Side-chain changes in a nanobody against avian profilin

The target is a profilin from birds, a member of a family of small actin-binding proteins. The binder is a nanobody of 113 residues.

Target sequence: MIQLQTLLNESLIRTKHVENAAAIAINEREVCASTSGFYVPPENAINLIYAFYKNLLQVRKEGLYFKQKHYKCVRADEHSIYLKNADGGLIVVKTKAFILIAMYRVGMYPSVCVEAVEKLGKTNTCTCVPACQWFTDWLCS

Starting nanobody: DVQLVESGGGLVQPGGSLRLSCAASESDFSDYIMAWYRQGPGEQRELVAVIDDKGDTDYADSVKGRFTISRDNAKNMVYLLMSNLRPEDTAVYYCNRLSYGPWGQGTQVTVSS

This is the structural model for those sequences.
């Protein structure tokens, strides 16, 4: 079994340019995986879902707040939202089933963070890698 | 900048109803997705209901069927009709634009017998 949390650690944290990572299950509207010590408040998870589906224009104009810090928008489209502030950055990638969150801090290379999370987002985490292990086997069958 | 004034809170018995109001001062109010949030004692602030610029709504599972969000773009108002209130609905209720950080004072709702 490969858990989504294992994928976050191996694909993102191990680059040493992602400080924290998490995944939001879009249909369940909840965080389904996060790296050690990283708490994503439920209101933030729902706000990120709405950012992709209903709020892109406002995110481009004004950025957004995540964990009570403001982030300016670098770019945003229906696939990905890149944000930054003085302390680091927040890279958010939407897949069919998940929204992937990767944060980097000052001193980490944003380009490495972006590449890693975009690459992970292209992986079919539900059907090809029995990543549905946090879903029961009957959901993947 | 953002000026949001919540009102209509109060003390109510379980099973009761309240209607919250939110007055916004911004001229482009009709373009924004508006939301109600709440924060109970010792809890994190949570999204309760959302209404987009077209009037489409969505709700937290904990309040579906009991709460109704609405807006009046001519008056720059957002409302939250709360029915069949429960003690766990006790919170300070806040109105805001979705994903915006600055908050108003909120309005206290207390559900107690």
């Amino acid at each position: 079994m490969i858990q989504l949390q294992t994928l976050l650690n191996e694909s993102l944290i191990r680059t040493k340019h992602v400080e924290n990572a998490a995944a939001i299950a879009i249909n369940e509207r909840e965080v389904c995986a996060s790296t050690s010590g990283f708490y994503v408040p439920p209101e933030n998870a729902i706000n990120l879902i709405y950012a992709f589906y209903k709020n892109l224009l406002q995110v481009r104009k004004e950025g957004l707040y995540f964990k009570q810090k403001h982030y300016k928008c670098v770019r945003a489209d229906e696939h990905s939202i890149y944000l930054k502030n003085a302390d680091g950055g927040l890279i958010v990638v939407k897949t069919k089933a998940f929204i992937l969150i990767a944060m980097y801090r000052v001193g980490m290379y944003p380009s490495v963070c972006v590449e890693a999370v975009e690459k992970l987002g292209k992986t079919n985490t539900c059907t090809c890698v029995p990543a549905c292990q946090w879903f029961t086997d009957w959901l993947c069958s | 900048d953002v000026q949001l004034v919540e009102s209509g809170g109060g003390l109510v018995q379980p099973g009761g109803s309240l209607r919250l109001s939110c007055a916004a001062s911004e001229s482009d109010f009709s373009d924004y997705i508006m939301a109600w949030y709440r924060q109970g004692p010792g809890e994190q602030r949570e999204l309760v209901a959302v209404i987009d610029d077209k009037g489409d709504t969505d709700y937290a599972d904990s309040v579906k069927g009991r709460f109704t969000i609405s807006r009046d773009n001519a008056k720059n108002m957002v409302y939250l009709l709360m029915s069949n209130l429960r003690p766990e609905d006790t919170a300070v209720y806040y109105c805001n634009r979705l994903s915006y950080g600055p908050w108003g004072q909120g309005t206290q709702v207390t559900v107690s017998s």

Numbering runs sequentially along each chain and follows no antibody scheme. The target's site is mostly helical, including Glu43, Ile46, Tyr50, Lys54, Asn55, Gln58 and Glu62, with Arg29, Leu64 and Tyr65 on strands. The nanobody meets it with all three binding loops, CDR1 to CDR3, and part of its framework.

All structures and binding outcomes here are computed predictions, with no experimental measurement behind them. Each mutant is made from, and compared with, the best design so far, called the template.

1. Serine 99 of the binder's CDR3, whose backbone hydrogen-bonds to that of target Tyr65, is changed to phenylalanine. In silico, this should lower affinity greatly, so the template stays. The mutant has no reliable docking position, perhaps because a ring cannot fit where the two backbones meet.

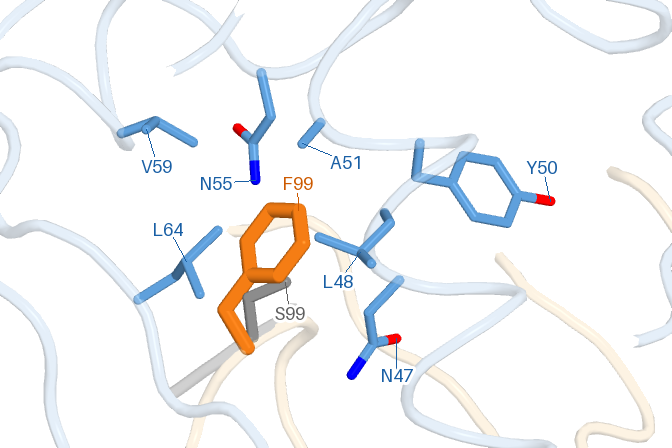
Serine 99 to phenylalanine, with the old side chain gray, the new one orange, and target residues including Asn47, Tyr50 and Leu64 blue. Throughout, dashed lines are the polar contacts of just the one model drawn; only those that persist from model to model count as bonds in the text.

2. Aspartate 58 in CDR2, which forms a salt bridge with target Arg29 and a hydrogen bond to target Tyr50, becomes serine. The mutant shows a large predicted loss of affinity and is set aside. Its placement is uncertain, but a short, neutral serine could not preserve the salt bridge.

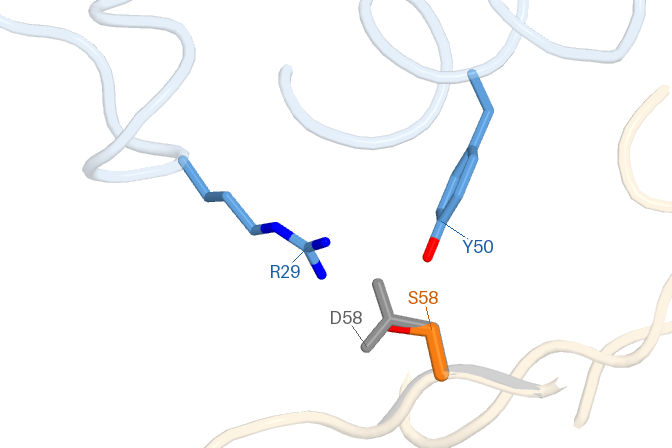
Aspartate 58 to serine beside target Arg29 and Tyr50, with the mutant laid onto the template's pose.

3. Three binder changes come together: isoleucine 33 to asparagine, tyrosine 59 to asparagine and tyrosine 100 to leucine. Ile33 lies against target Lys54 and Asn55, Tyr100 rests on target Tyr65, and Tyr59 has no lasting contact. Upon these changes, the complex is predicted to form more readily, and the mutant becomes the template. Asn33 hydrogen-bonds to the target's Asn55 and Lys54 backbone, Leu100 meets target Glu43, Asn44 and Asn47, and Asn59 remains without a steady partner. Binder Leu98 also gains a backbone hydrogen bond to target Asn47, and Ser99 touches target Leu64. The added polar bonds may help, but no single change can take the credit.

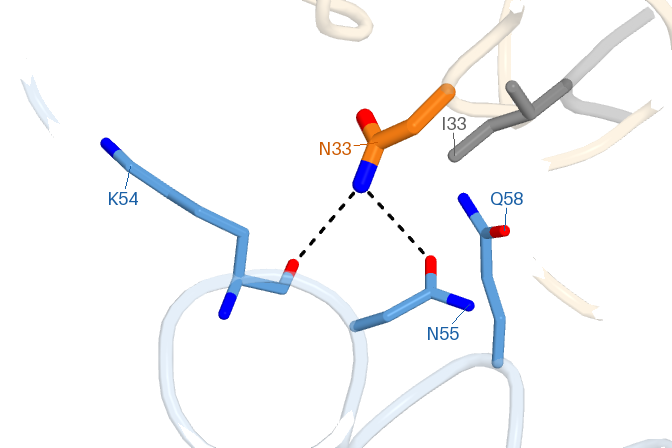
Isoleucine 33 to asparagine beside target Lys54, Asn55 and Gln58.

4. Binder leucine 100, in contact with target Glu43, Asn44 and Asn47, is changed to aspartate. This probably leaves the nanobody binding far less tightly, by prediction, and leucine is kept. No dependable complex emerges. Lost packing and a negative charge near target Glu43 are both plausible causes.

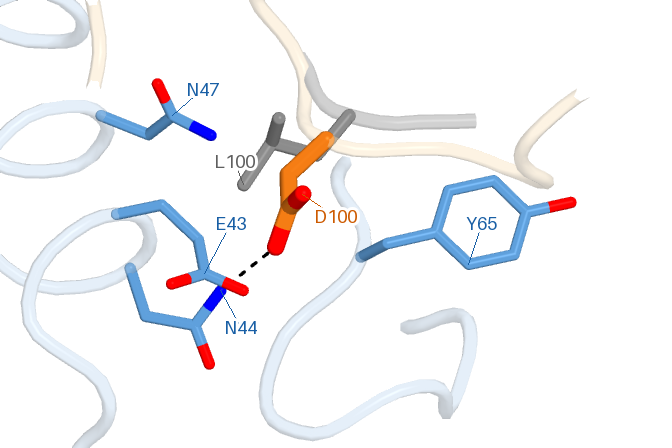
Leucine 100 to aspartate among target Glu43, Asn44, Asn47 and Tyr65.

5. Asparagine 33 in CDR1, hydrogen-bonded to target Lys54 and Asn55, becomes phenylalanine. Computed affinity falls steeply, and the template stands. The mutant cannot be placed with confidence, possibly because the bulky ring has no polar groups to replace the amide's hydrogen bonds.

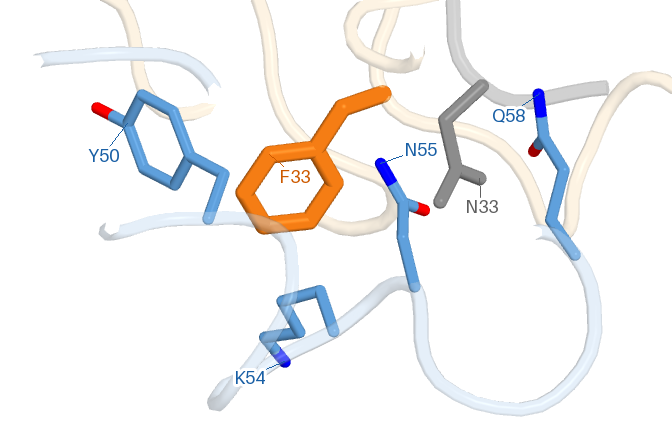
Asparagine 33 to phenylalanine near target Tyr50, Lys54, Asn55 and Gln58.

6. Binder aspartate 58, which in this template only grazes target Arg29 and Tyr50, is changed to threonine. The result is a large predicted affinity loss, so aspartate stays. No clear binding arrangement is found. The faint contacts do not explain so large an effect, although attraction to target Arg29 may matter even at a distance.

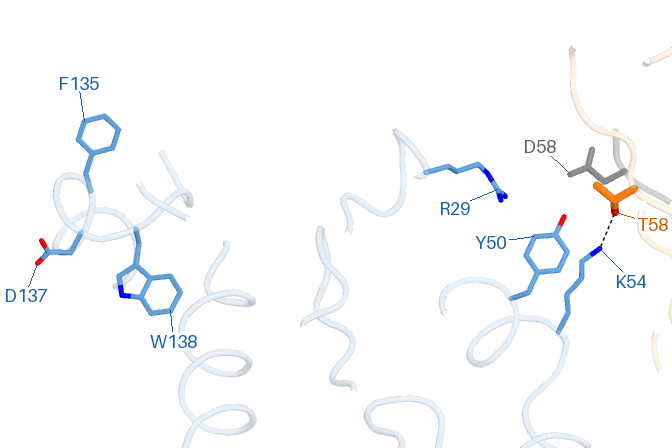
Aspartate 58 to threonine, with target residues including Arg29, Tyr50 and Lys54.

7. Binder serine 99 is changed to glycine. Besides pairing with the backbone of target Tyr65, the serine now hydrogen-bonds to target Glu62 and touches target Leu64. With this change, the modelled complex forms far more readily, and the mutant becomes the template. Gly99 keeps only the backbone bond. Binder Asp28 gains a salt bridge to target Lys61, and binder Arg97 a backbone hydrogen bond to target Asn55. Leu100 moves from target Glu43 and Asn44 to target Gln58 and Val59, while binder Leu98 loses its bond to target Asn47. Glycine's small size and flexibility seem to let CDR3 settle differently.

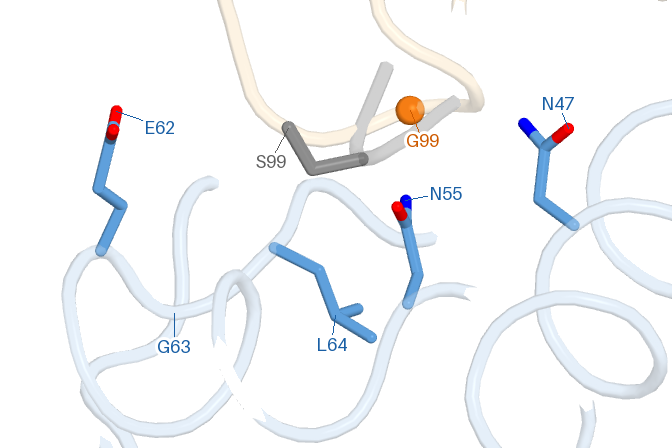
Serine 99 to glycine, with target residues including Glu62, Gly63 and Leu64.

8. This mutant combines tyrosine 32 to methionine, glycine 99 to tyrosine and glycine 101 to arginine. Tyr32 touches target Gln58 and hydrogen-bonds to target Glu62, Gly99 pairs with target Tyr65, and Gly101 brushes that same residue. The changes are expected to leave the binder holding far less tightly, and none is kept. There is no trustworthy docking position. Crowding at position 99 would agree with mutant 1, but the three effects cannot be separated.

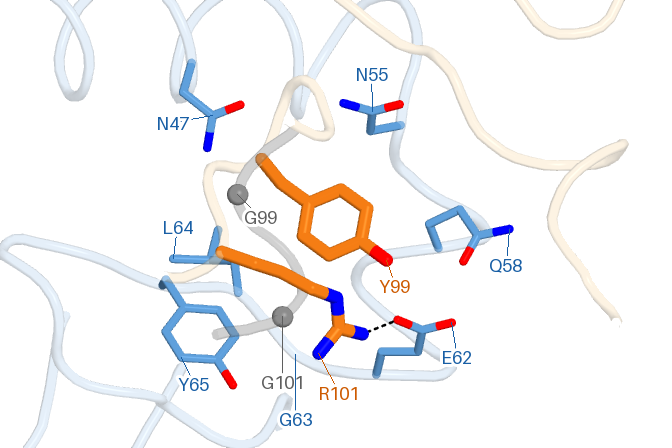
Glycine 99 to tyrosine and glycine 101 to arginine, with target residues including Glu62, Leu64 and Tyr65.

9. Binder leucine 100, now resting on target Gln58 and Val59, is changed back to tyrosine. In silico, this should weaken binding sharply, so leucine remains. The mutant's placement is unresolved. The rearranged loop may suit a compact aliphatic side chain better than a long aromatic one.

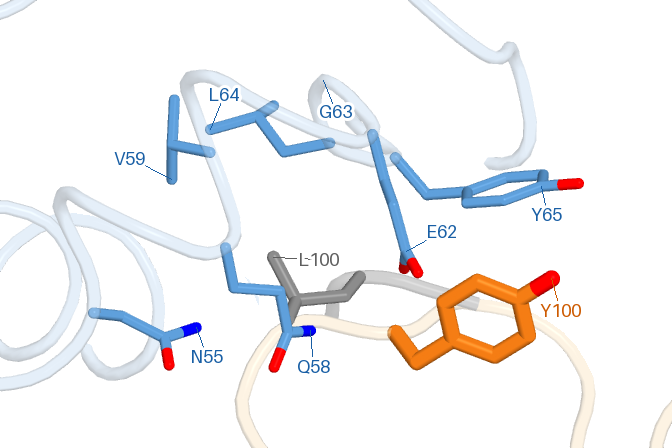
Leucine 100 to tyrosine, with target residues including Gln58, Val59 and Tyr65.

10. Valine 50 in CDR2, which lies against the target's Tyr50, becomes tryptophan. The mutant gives a large loss in predicted affinity and is dropped. It finds no convincing seat on the target, suggesting that the space beside the tyrosine is too small for an indole ring.

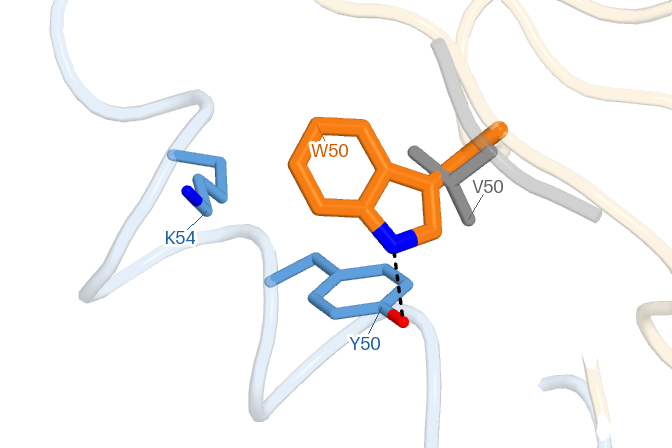
Valine 50 to tryptophan beside target Tyr50 and Lys54.

11. Binder leucine 100, against target Gln58 and Val59, is changed to methionine. Upon this change, the complex is predicted to form less readily, and the template stays. Methionine keeps both contacts and adds target Asn55 and Leu64. However, binder Asp28 loses target Lys61, and binder Tyr32 loses its packing with target Gln58 and its hydrogen bond to target Glu62. The longer chain may gain local contact at the cost of displacing CDR1.

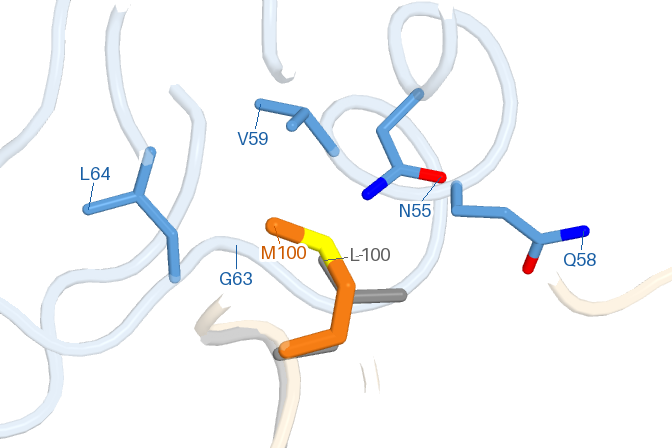
Leucine 100 to methionine, with target residues including Asn55, Gln58, Val59 and Leu64.

12. Binder aspartate 58, here salt-bridged to target Arg29, becomes leucine. The likely result, as modelled, is much looser binding, and aspartate is retained. No reliable complex appears. Leucine is similar in shape but uncharged, which points to the carboxylate as the important feature.

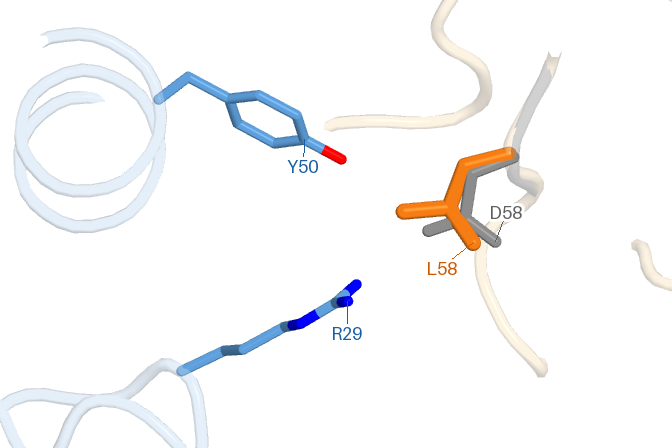
Aspartate 58 to leucine beside target Arg29 and Tyr50, with the mutant laid onto the template's pose.

13. Binder asparagine 33, which hydrogen-bonds to the target's Asn55 and Lys54 backbone, is changed to tyrosine. By computation, this should lower affinity greatly, and the template is unchanged. The ring lies against target Lys54 and Trp138 but makes neither hydrogen bond. Binder Asp52 loses its salt bridge to target Lys54, and binder Arg97 and Leu98 lose contacts with target Asn55. As with phenylalanine, a ring appears too bulky for this polar spot.

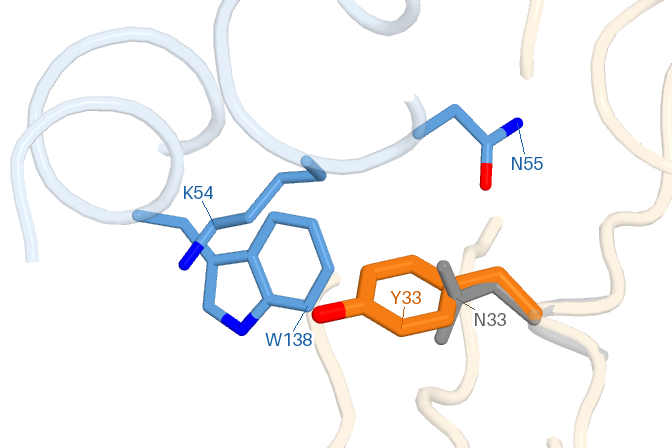
Asparagine 33 to tyrosine near target Lys54, Asn55 and Trp138, with the old binder laid onto the new pose.

14. Methionine 34 in CDR1, which has no persistent contact with the target, becomes valine. The mutant shows a large predicted affinity gain and is the new template. Valine has no steady contact either. Binder Asp28, Asp31 and Tyr32 even lose interactions with target Lys61, Gln58 and Glu62, respectively. The contacts do not explain the gain, which might arise from altered packing beneath CDR1.

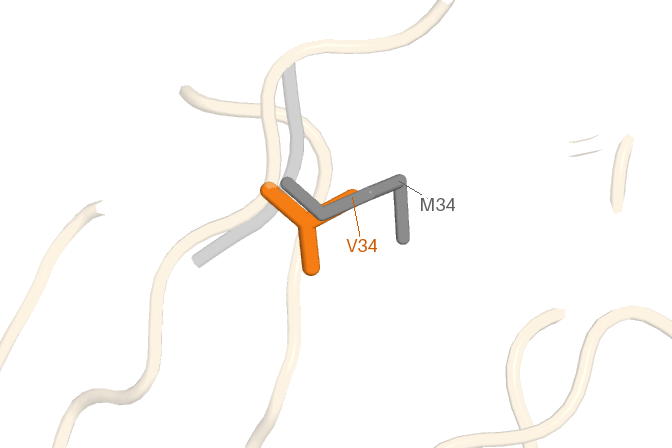
Methionine 34 to valine, with no target residue close enough to be drawn.

15. Binder tyrosine 32, now only skimming target Gln58 and Glu62, is changed to histidine. After this change, the complex is predicted to form about as readily, and the template keeps tyrosine. Histidine touches the same pair just as lightly, so this position seems to contribute little here.

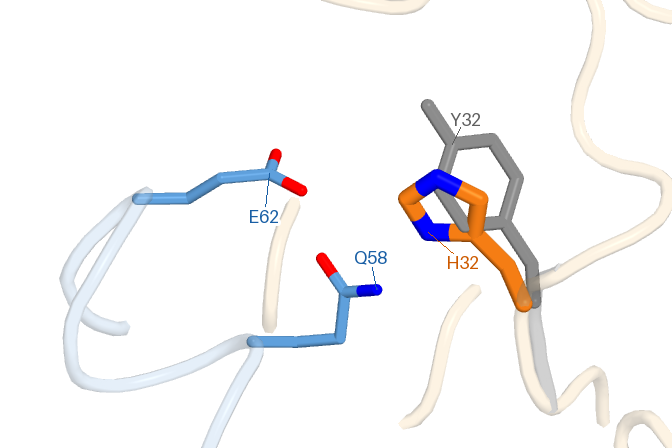
Tyrosine 32 to histidine beside target Gln58 and Glu62.

16. The binder receives aspartate 58 to serine, leucine 98 to tyrosine and proline 102 to threonine. Asp58 bonds to target Arg29 and Tyr50, Leu98 presses on that same tyrosine, and Pro102 rests on target Tyr65. Together the changes are expected to leave binding far weaker, and all are discarded. The mutant has no well-defined placement. Serine 58 was damaging alone in mutant 2 and could suffice, so the other two changes cannot be judged.

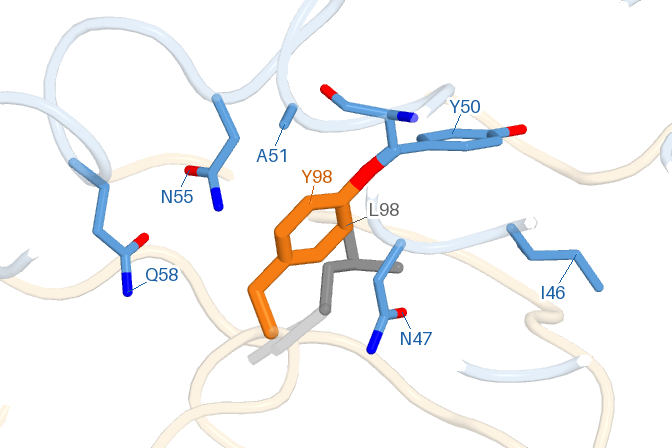
Leucine 98 to tyrosine, with target residues including Asn47, Tyr50 and Asn55.

17. Proline 102 in CDR3, lying against target Tyr65, becomes leucine. In silico, this should reduce affinity severely, and proline stays. Leucine still touches Tyr65, and binder Leu47, Arg97 and Leu98 gain contacts with target Tyr50, Gln58 and Asn55, respectively. Yet Gly99 loses its backbone bond to target Tyr65, and Leu100 leaves target Gln58 and Val59. Proline's rigidity probably holds the loop in shape for those interactions.

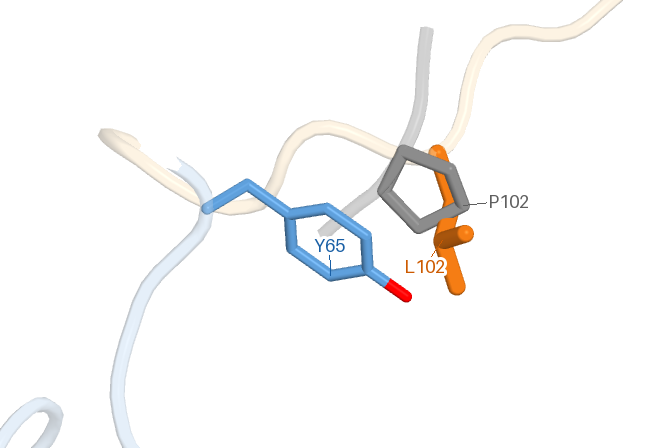
Proline 102 to leucine beside target Tyr65.

18. Binder leucine 100, still against target Gln58 and Val59, is changed to tyrosine, this time with Val34 present. The mutant shows a large predicted affinity loss and is not kept. Tyrosine turns to target Tyr65, as in the starting design. Binder Leu98 gains a backbone hydrogen bond to target Asn55, but framework Arg45 and Trp103 both lose target Glu43. The ring may shift how the whole nanobody sits.

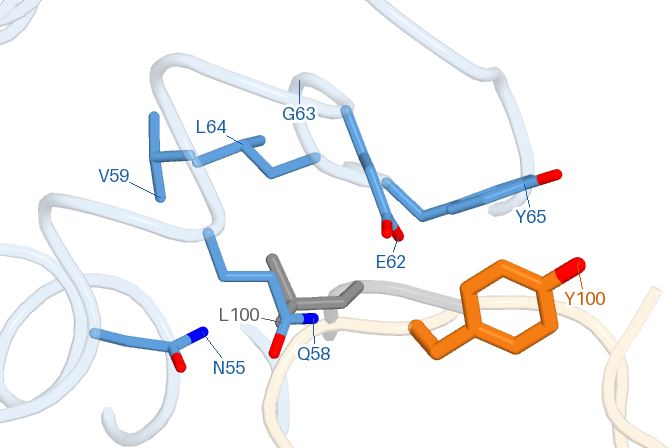
Leucine 100 to tyrosine, with target residues including Asn55, Gln58, Val59 and Tyr65.

The best design is mutant 14, which has a confidently modelled interface and is predicted to bind far better than the starting nanobody. It carries isoleucine 33 to asparagine, methionine 34 to valine, tyrosine 59 to asparagine, serine 99 to glycine and tyrosine 100 to leucine.

Final nanobody: DVQLVESGGGLVQPGGSLRLSCAASESDFSDYNVAWYRQGPGEQRELVAVIDDKGDTDNADSVKGRFTISRDNAKNMVYLLMSNLRPEDTAVYYCNRLGLGPWGQGTQVTVSS

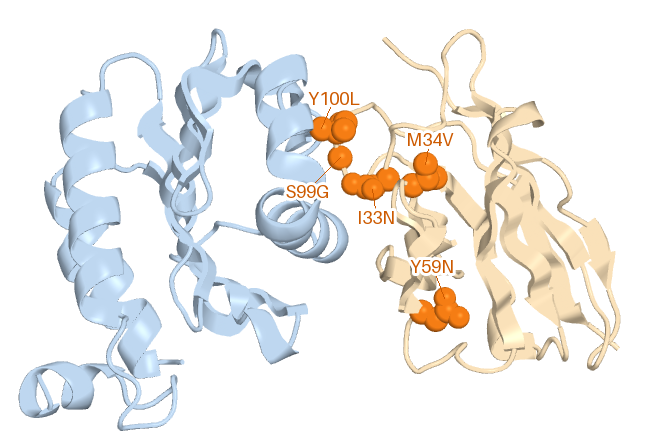
The final complex, with the target pale blue, the binder pale orange and the side chains that differ from the start as orange spheres.

For this target, the predictions favor compact polar side chains at three positions in CDR1 and CDR2. Asn33 hydrogen-bonds to target Lys54 and Asn55, Asp52 pairs with target Lys54, and Asp58 engages target Arg29 and Tyr50. Modest hydrophobic residues, binder Val50 and Leu98, lie against that tyrosine. Valine is preferred to methionine at binder position 34, apparently for indirect reasons.

In CDR3, they favor Gly99 for backbone pairing with target Tyr65, leucine at 100 against target Gln58 and Val59, and a rigid Pro102, while Arg97 forms a salt bridge with target Glu62. Framework Tyr37, Gln44, Arg45, Leu47 and Trp103 cover the target between Tyr39 and Asn47, although no mutant tests them.

The predictions disfavor removing the charge at binder position 58, placing aromatic rings at 33, 50, 99 or 100, using aspartate or methionine at 100, and replacing Pro102 with leucine. Extra contacts alone do not make a better design here, since a larger side chain can add some while disturbing others across the interface.